Q: The target is a response regulator transcription factor from Vibrio cholerae.

Target sequence: MKIMIVEDDRIQATSLKLKLRQLGLDDVILAENGFAALELCNKVGIDLMFCDIRMRQFDGISFFTKIT

Starting nanobody, numbered sequentially like the target: EVQLVESGGGVVQPGGSLRLSCVASRIDVSRYSTAWYRQTPGNQRDWLATITAFGDTVYADSVKGRFTVSRDNAKNTVYLQMNSLRPEDTALYYCRDSRYSYWGQGTLVTVSS

Co-folded model of the target and the binder:
Amino acid sequence: MKIMIVEDDRIQATSLKLKLRQLGLDDVILAENGFAALELCNKVGIDLMFCDIRMRQFDGISFFTKIT
Amino acid sequence: EVQLVESGGGVVQPGGSLRLSCVASRIDVSRYSTAWYRQTPGNQRDWLATITAFGDTVYADSVKGRFTVSRDNAKNTVYLQMNSLRPEDTALYYCRDSRYSYWGQGTLVTVSS
Repeated sequence: MKIMIVEDDRIQATSLKLKLRQLGLDDVILAENGFAALELCNKVGIDLMFCDIRMRQFDGISFFTKIT
Repeated sequence: EVQLVESGGGVVQPGGSLRLSCVASRIDVSRYSTAWYRQTPGNQRDWLATITAFGDTVYADSVKGRFTVSRDNAKNTVYLQMNSLRPEDTALYYCRDSRYSYWGQGTLVTVSS
């Protein structure tokens, strides 16, 4: 199962990744913004995505948040 | 103003190795994802690998296990280490930032006996 965490805060992103690893979910990708996340989702299969709602405000492209 | 300049291409024999460099200016490679692509004549650009701002790496199946992407934040440079090269790896290689859709000149890799 391939998981993506979309989060600009390194501490929050790495903390969630560690918690998932403790649950046996080791295949985790950290993406820093919506541009990186969208590009990777088009290239590899992602089964589950954790997206920080605050990041949509920081991406600067509101139409990406409306698409999702 | 923002530039990502590819270098390190050349001619190498099958089974050989080569390391490409992607030197960035006016953009911080530690804050954004960088991806490698390649293109052969008459074909679209193929995605090869990405390194995220957090340092996670993802590879296309065609290069997994042979290519490695890495980053040197102090030099503002991303690398593509290519091992076990084959003639079908002959292409023009590009790096780009996930936010920008422009392409540089690329660096040519030729794998030929």

A: Every structure and effect described here comes from computational prediction, not measurement.

Q: Does the nanobody's F54H/S98V variant bind less well than the starting design?

A: No, it is predicted to bind better and becomes the running best. In CDR2, H54 gives up phenylalanine's contacts with target A13 and A31 but hydrogen-bonds to the target's E7 backbone. In CDR3, V98 rests against target F35, A36 and E39, which serine only grazes. Either change could explain the gain.

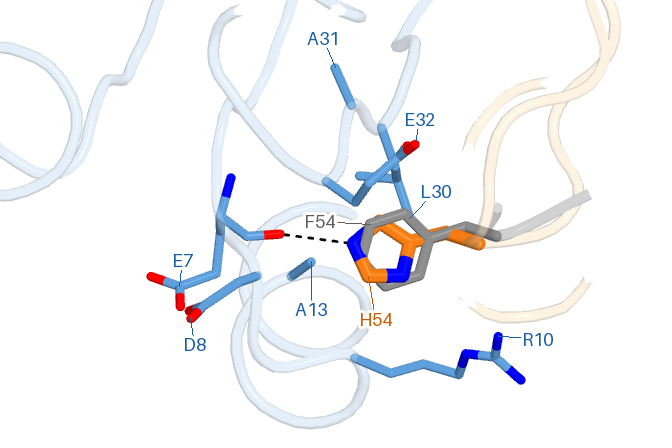
F54H near target E7, R10, L30 and E32, with the old side chain gray, the new one orange and target residues blue. Dashes in these pictures mark polar contacts in a single prediction; the discussion ignores those that don't recur across predictions.

Q: Would S33E/T52V compromise the binder's hold?

A: Yes, severely, with no reliable pose predicted. S33 in CDR1 hydrogen-bonds to target E32, which would probably repel a glutamate. Valine also lacks the hydroxyl that T52 offers the target's L30 backbone.

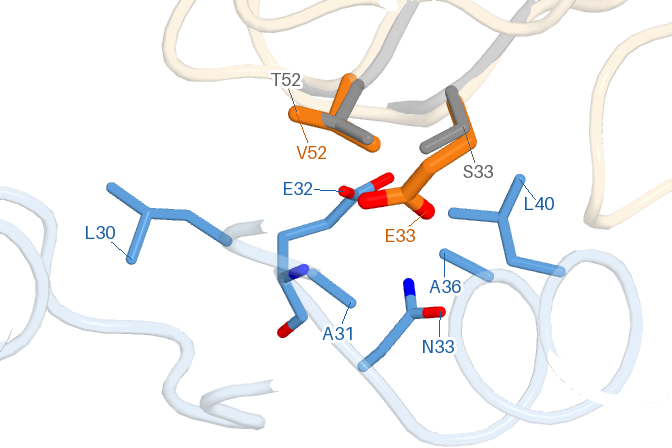
S33E/T52V laid onto the earlier pose, near target L30 and E32.

Q: Would Y32H/D56S be a step backward?

A: No, a predicted step forward, and both substitutions stay. Binder position 32 only brushes the target either way. S56 gives up aspartate's salt bridge to target K17, keeps the hydrogen bond to the L30 backbone and leans on I29 instead of L30. That salt bridge appears dispensable.

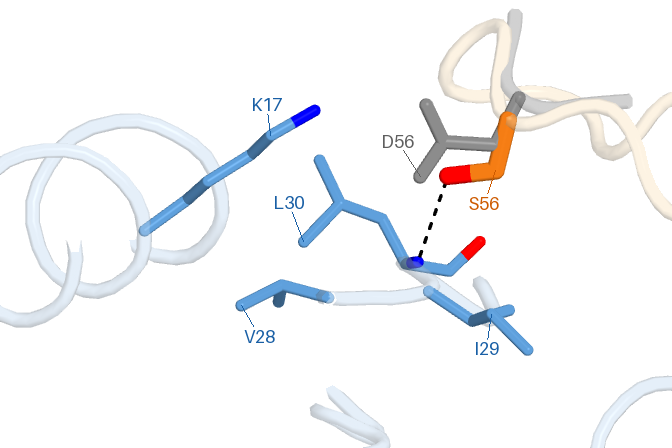
D56S beside target K17, I29 and L30.

Q: Does H54F/S56D improve binding, or is it a liability?

A: It's a predicted liability, so H54 and S56 remain. Restoring the original residues recovers broader nonpolar contact and the salt bridge to target K17, but loses the hydrogen bond to target E7, while binder V98 leaves target A36. Well-placed polar groups may matter more here than contact area.

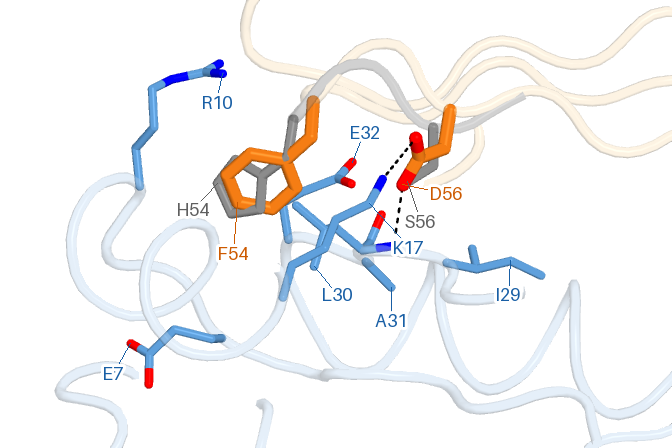
H54F/S56D near target E7, R10, K17 and L30.

Q: Is G55T/T57L better, worse or the same as the running best?

A: Better, by prediction, and both are carried forward. Neither CDR2 position touches the target steadily, before or after. Binder V98 trades target A36 for F35, but the contacts don't readily explain the gain.

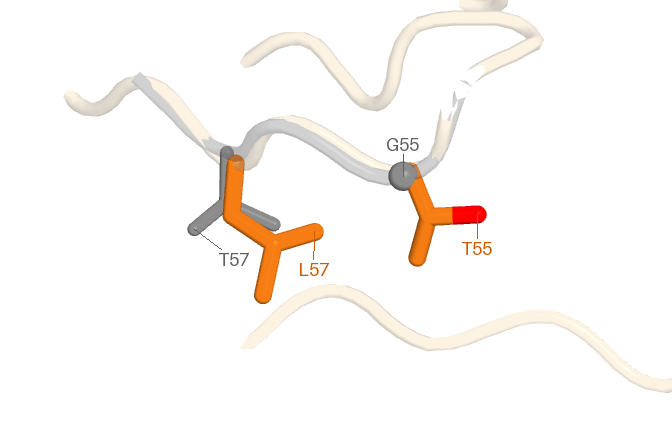
G55T/T57L, with no target residue close enough to draw.

Q: Could S33R/T50I/A53H give a tighter hold?

A: No, a far looser one is expected, and the binder cannot be placed confidently. In the running best, S33 and the A53 backbone hydrogen-bond to target E32, and T50 to target E39. Larger residues may crowd E32, and isoleucine lacks threonine's hydroxyl.

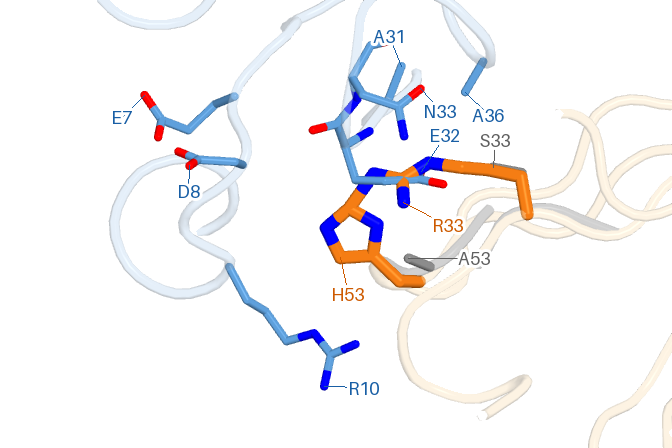
S33R and A53H laid onto the earlier pose, near target R10 and E32.

Q: Does H54Y/S56D bind less well than the running best?

A: Yes, far less well in the prediction. Y54 keeps the hydrogen bond to the target's E7 backbone and adds contact with A13 and A31, while D56 regains target K17. The contacts don't explain the drop, though both setbacks with D56 also enlarge the ring at 54.

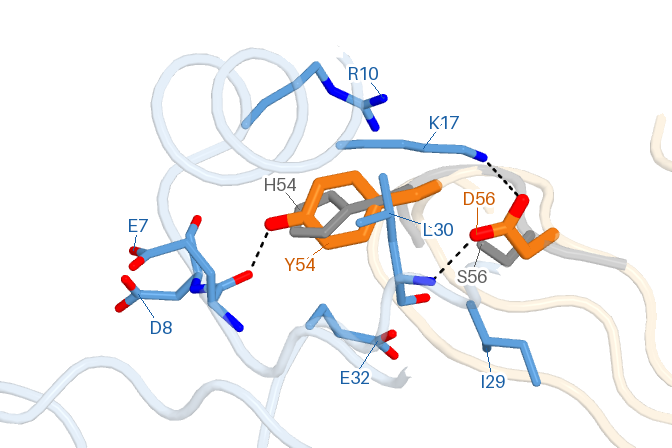
H54Y/S56D near target E7, R10, K17 and L30.

Q: Would T52I/R99Y compromise the hold?

A: Very likely, since the predicted binding is far weaker and the pose uncertain. Isoleucine, like valine earlier, cannot replace T52's side-chain hydrogen bond to the target's L30 backbone. R99's contact with target F35 is also at stake, so the blame is unresolved.

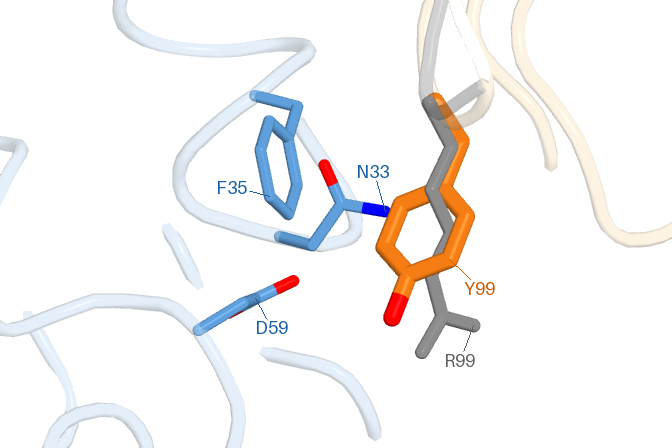
R99Y laid onto the earlier pose, near target N33 and F35.

Q: Would S33V/A53H be a step backward?

A: Yes, predicted binding worsens sharply, with no trustworthy pose. Valine removes S33's hydroxyl from beside target E32, and histidine adds bulk where A53 fits against that same glutamate. Either could disrupt this polar patch.

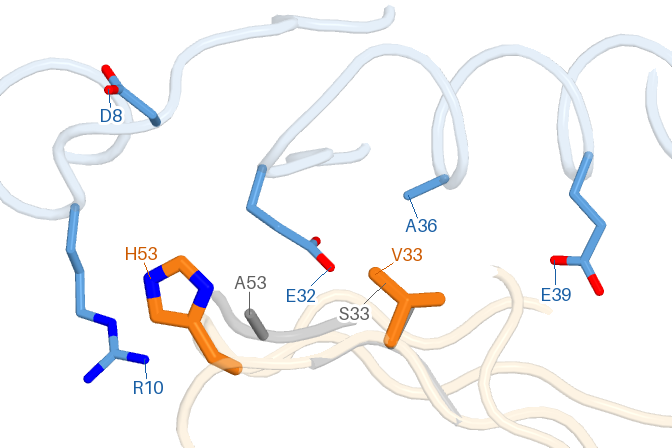
S33V/A53H laid onto the earlier pose, near target R10 and E32.

Q: Does S56I/R96L help, or is it a liability?

A: It's a major predicted liability, leaving the binder's placement unclear. Leucine cannot form R96's salt bridge from CDR3 to target E39, and isoleucine may be too bulky where S56 meets target I29 and L30.

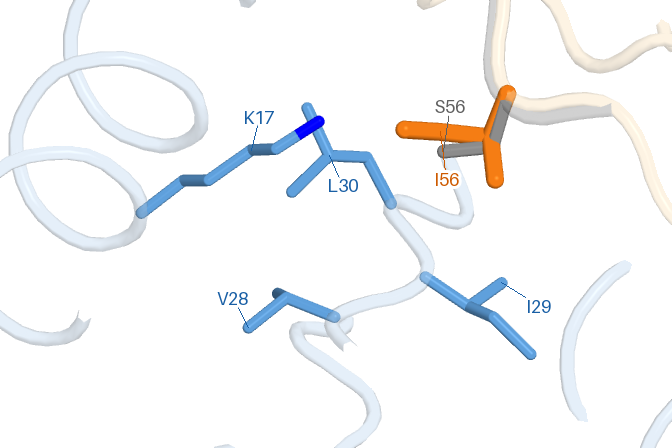
S56I laid onto the earlier pose, near target K17, I29 and L30.

Q: Is A35E/A53G/S56Q better, worse or the same?

A: Far worse, as modelled. Binder E35 forms a salt bridge with target K43 but sits near the like charge of target E39, which loses its hydrogen bonds to binder Y37 and T50. G53 keeps its backbone hydrogen bonds but loses alanine's side-chain contact with target E32. Q56 reaches target K17 and lets go of the L30 backbone. The new bonds apparently don't cover the losses.

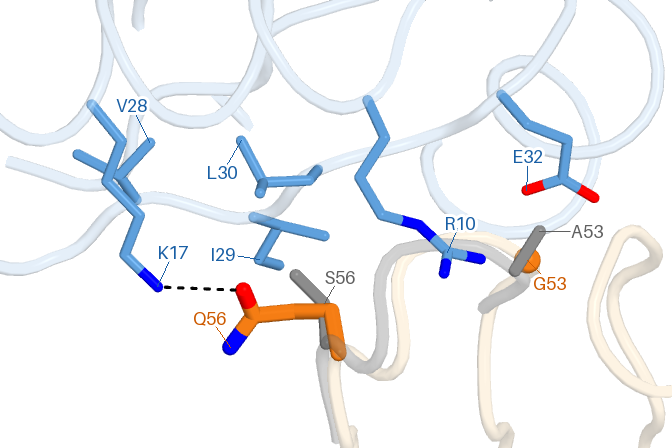
A53G and S56Q near target R10, K17, L30 and E32.

Q: Could T55D/V98Y/S101G tighten the hold?

A: Yes, a tighter hold is predicted, making this the running best. D55, at a previously unengaged position, forms a salt bridge with target R10. Y98 spreads over target F35, A36 and E39, and its backbone hydrogen-bonds to N33, while G101 just skims F35. Charge pairing and a broad ring plausibly outweigh the loss of the hydrogen bonds from binder Y37 and T50 to target E39.

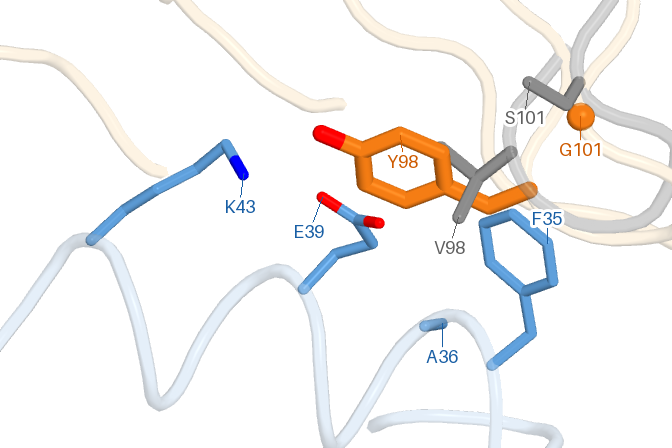
V98Y and S101G near target F35, A36, E39 and K43.

Q: Does A53E/Y98R bind less well than the running best?

A: Yes, the model has it far weaker, without a dependable pose. Glutamate would bring a like charge to where A53 touches target E32, and arginine removes the ring lying against target F35 and A36.

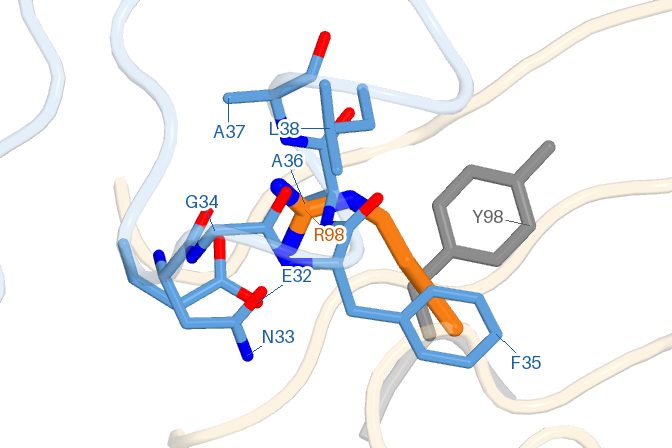
Y98R laid onto the earlier pose, near target N33, F35 and A36.

Q: Would R31S/V58A/Y100L compromise the hold?

A: Yes, badly, according to the prediction. V58 covers the target's nonpolar I29, L40 and V44, which alanine hardly reaches. R31 and Y100 have only glancing contacts, so V58A is the likeliest cause, although binder Y98 also loses target N33 and F35.

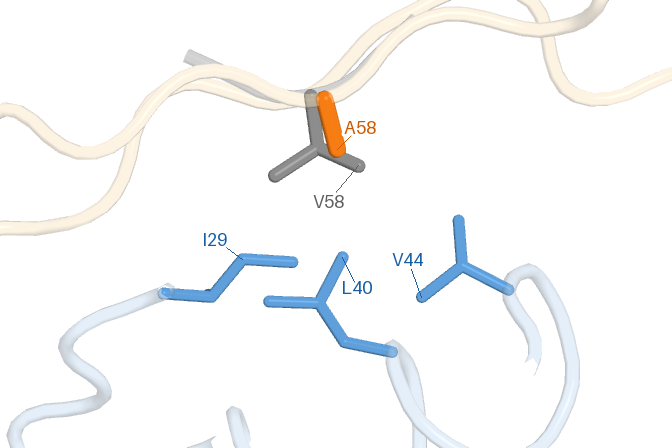
V58A facing target I29, L40 and V44.

Q: Would S33Y/D97W be a step backward?

A: Yes, a large one in predicted binding. Y33 reaches target A36 and E39 and keeps its backbone bond to E32, but loses serine's side-chain bond. W97 finds no steady partner, and binder R96 leaves target F35. Extra bulk seems a poor substitute for a well-placed hydroxyl.

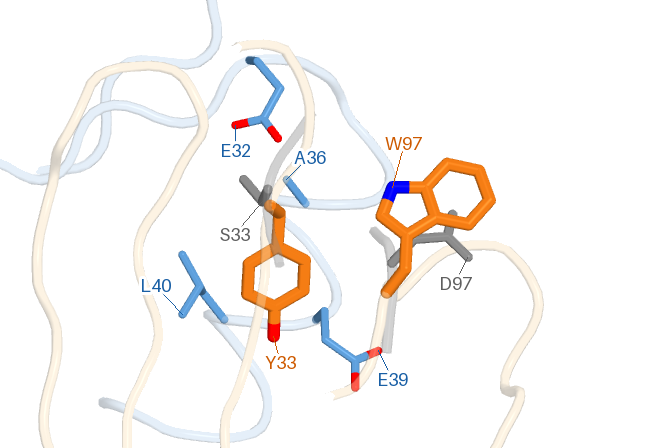
S33Y/D97W near target E32, A36 and E39.

Q: Does S30G/Y98H improve binding, or is it a liability?

A: It's a serious liability in the model. H98 retains target E39 but loses N33, F35 and A36, suggesting that the smaller, more polar ring covers this surface poorly. G30 loses only a faint contact with target R10, though glycine could also loosen CDR1.

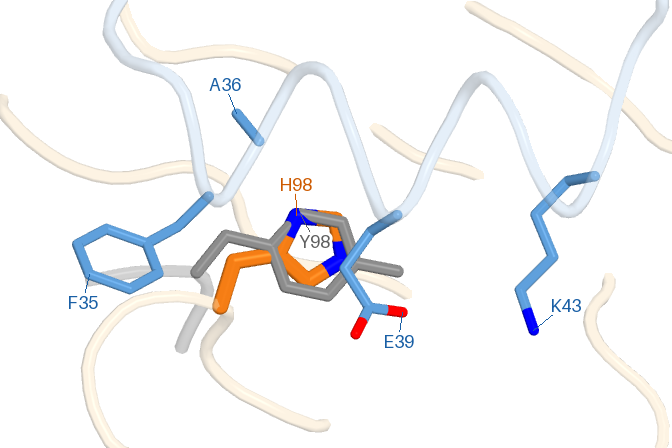
Y98H near target F35, A36 and E39.

Q: Is S33E/H54E better, worse or the same?

A: Far worse by prediction, with no convincing pose. S33 and H54 both contact target E32, and H54 also bonds to the target's E7 backbone. Glutamates here would probably be repelled by these acidic surroundings.

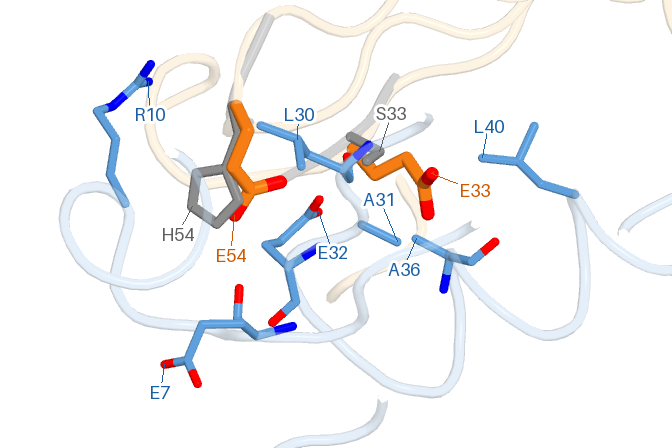
S33E/H54E laid onto the earlier pose, near target E7, R10 and E32.

Q: Which design is best overall?

A: The one carrying Y32H/F54H/G55D/D56S/T57L/S98Y/S101G relative to the start. It is predicted to bind far better than the starting nanobody, with a confidently modelled interface.

Its sequence: EVQLVESGGGVVQPGGSLRLSCVASRIDVSRHSTAWYRQTPGNQRDWLATITAHDSLVYADSVKGRFTVSRDNAKNTVYLQMNSLRPEDTALYYCRDYRYGYWGQGTLVTVSS

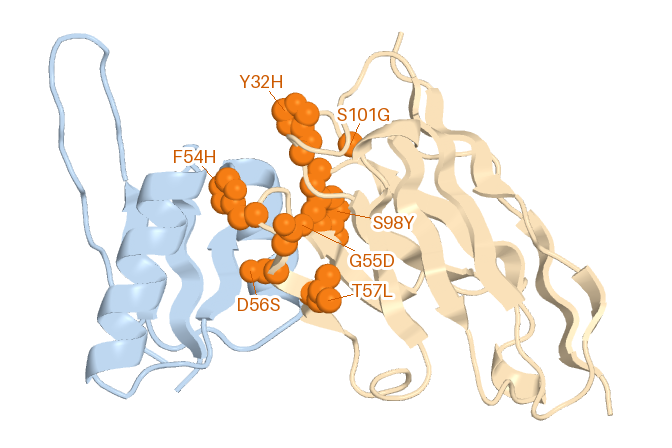
The final complex, with the target pale blue, the binder pale orange and side chains that differ from the start as orange spheres.

Q: What does this target want from a binder?

A: The predictions favor small, precisely placed residues around target E32 and L30: hydroxyls at binder 33, 52 and 56, and alanine at 53, whose backbone bonds to target R10 and E32. They favor histidine at 54 reaching the target's E7 backbone, aspartate at 55 pairing with target R10, and arginine at 96 pairing with target E39.

Binder V58, T50 and framework W47 supply nonpolar cover for the target's I29, L40 and V44 patch, with Y37 against target K43. A broad ring such as tyrosine at 98 suits target F35 and A36.

The predictions disfavor acids facing target E32 or E39, bulk at binder 33 or 53, losing the hydroxyl at 52, and shrinking 58 or 98. Reaching for target K17 brings no evident benefit. Because every step combines substitutions, each single-position preference remains an inference.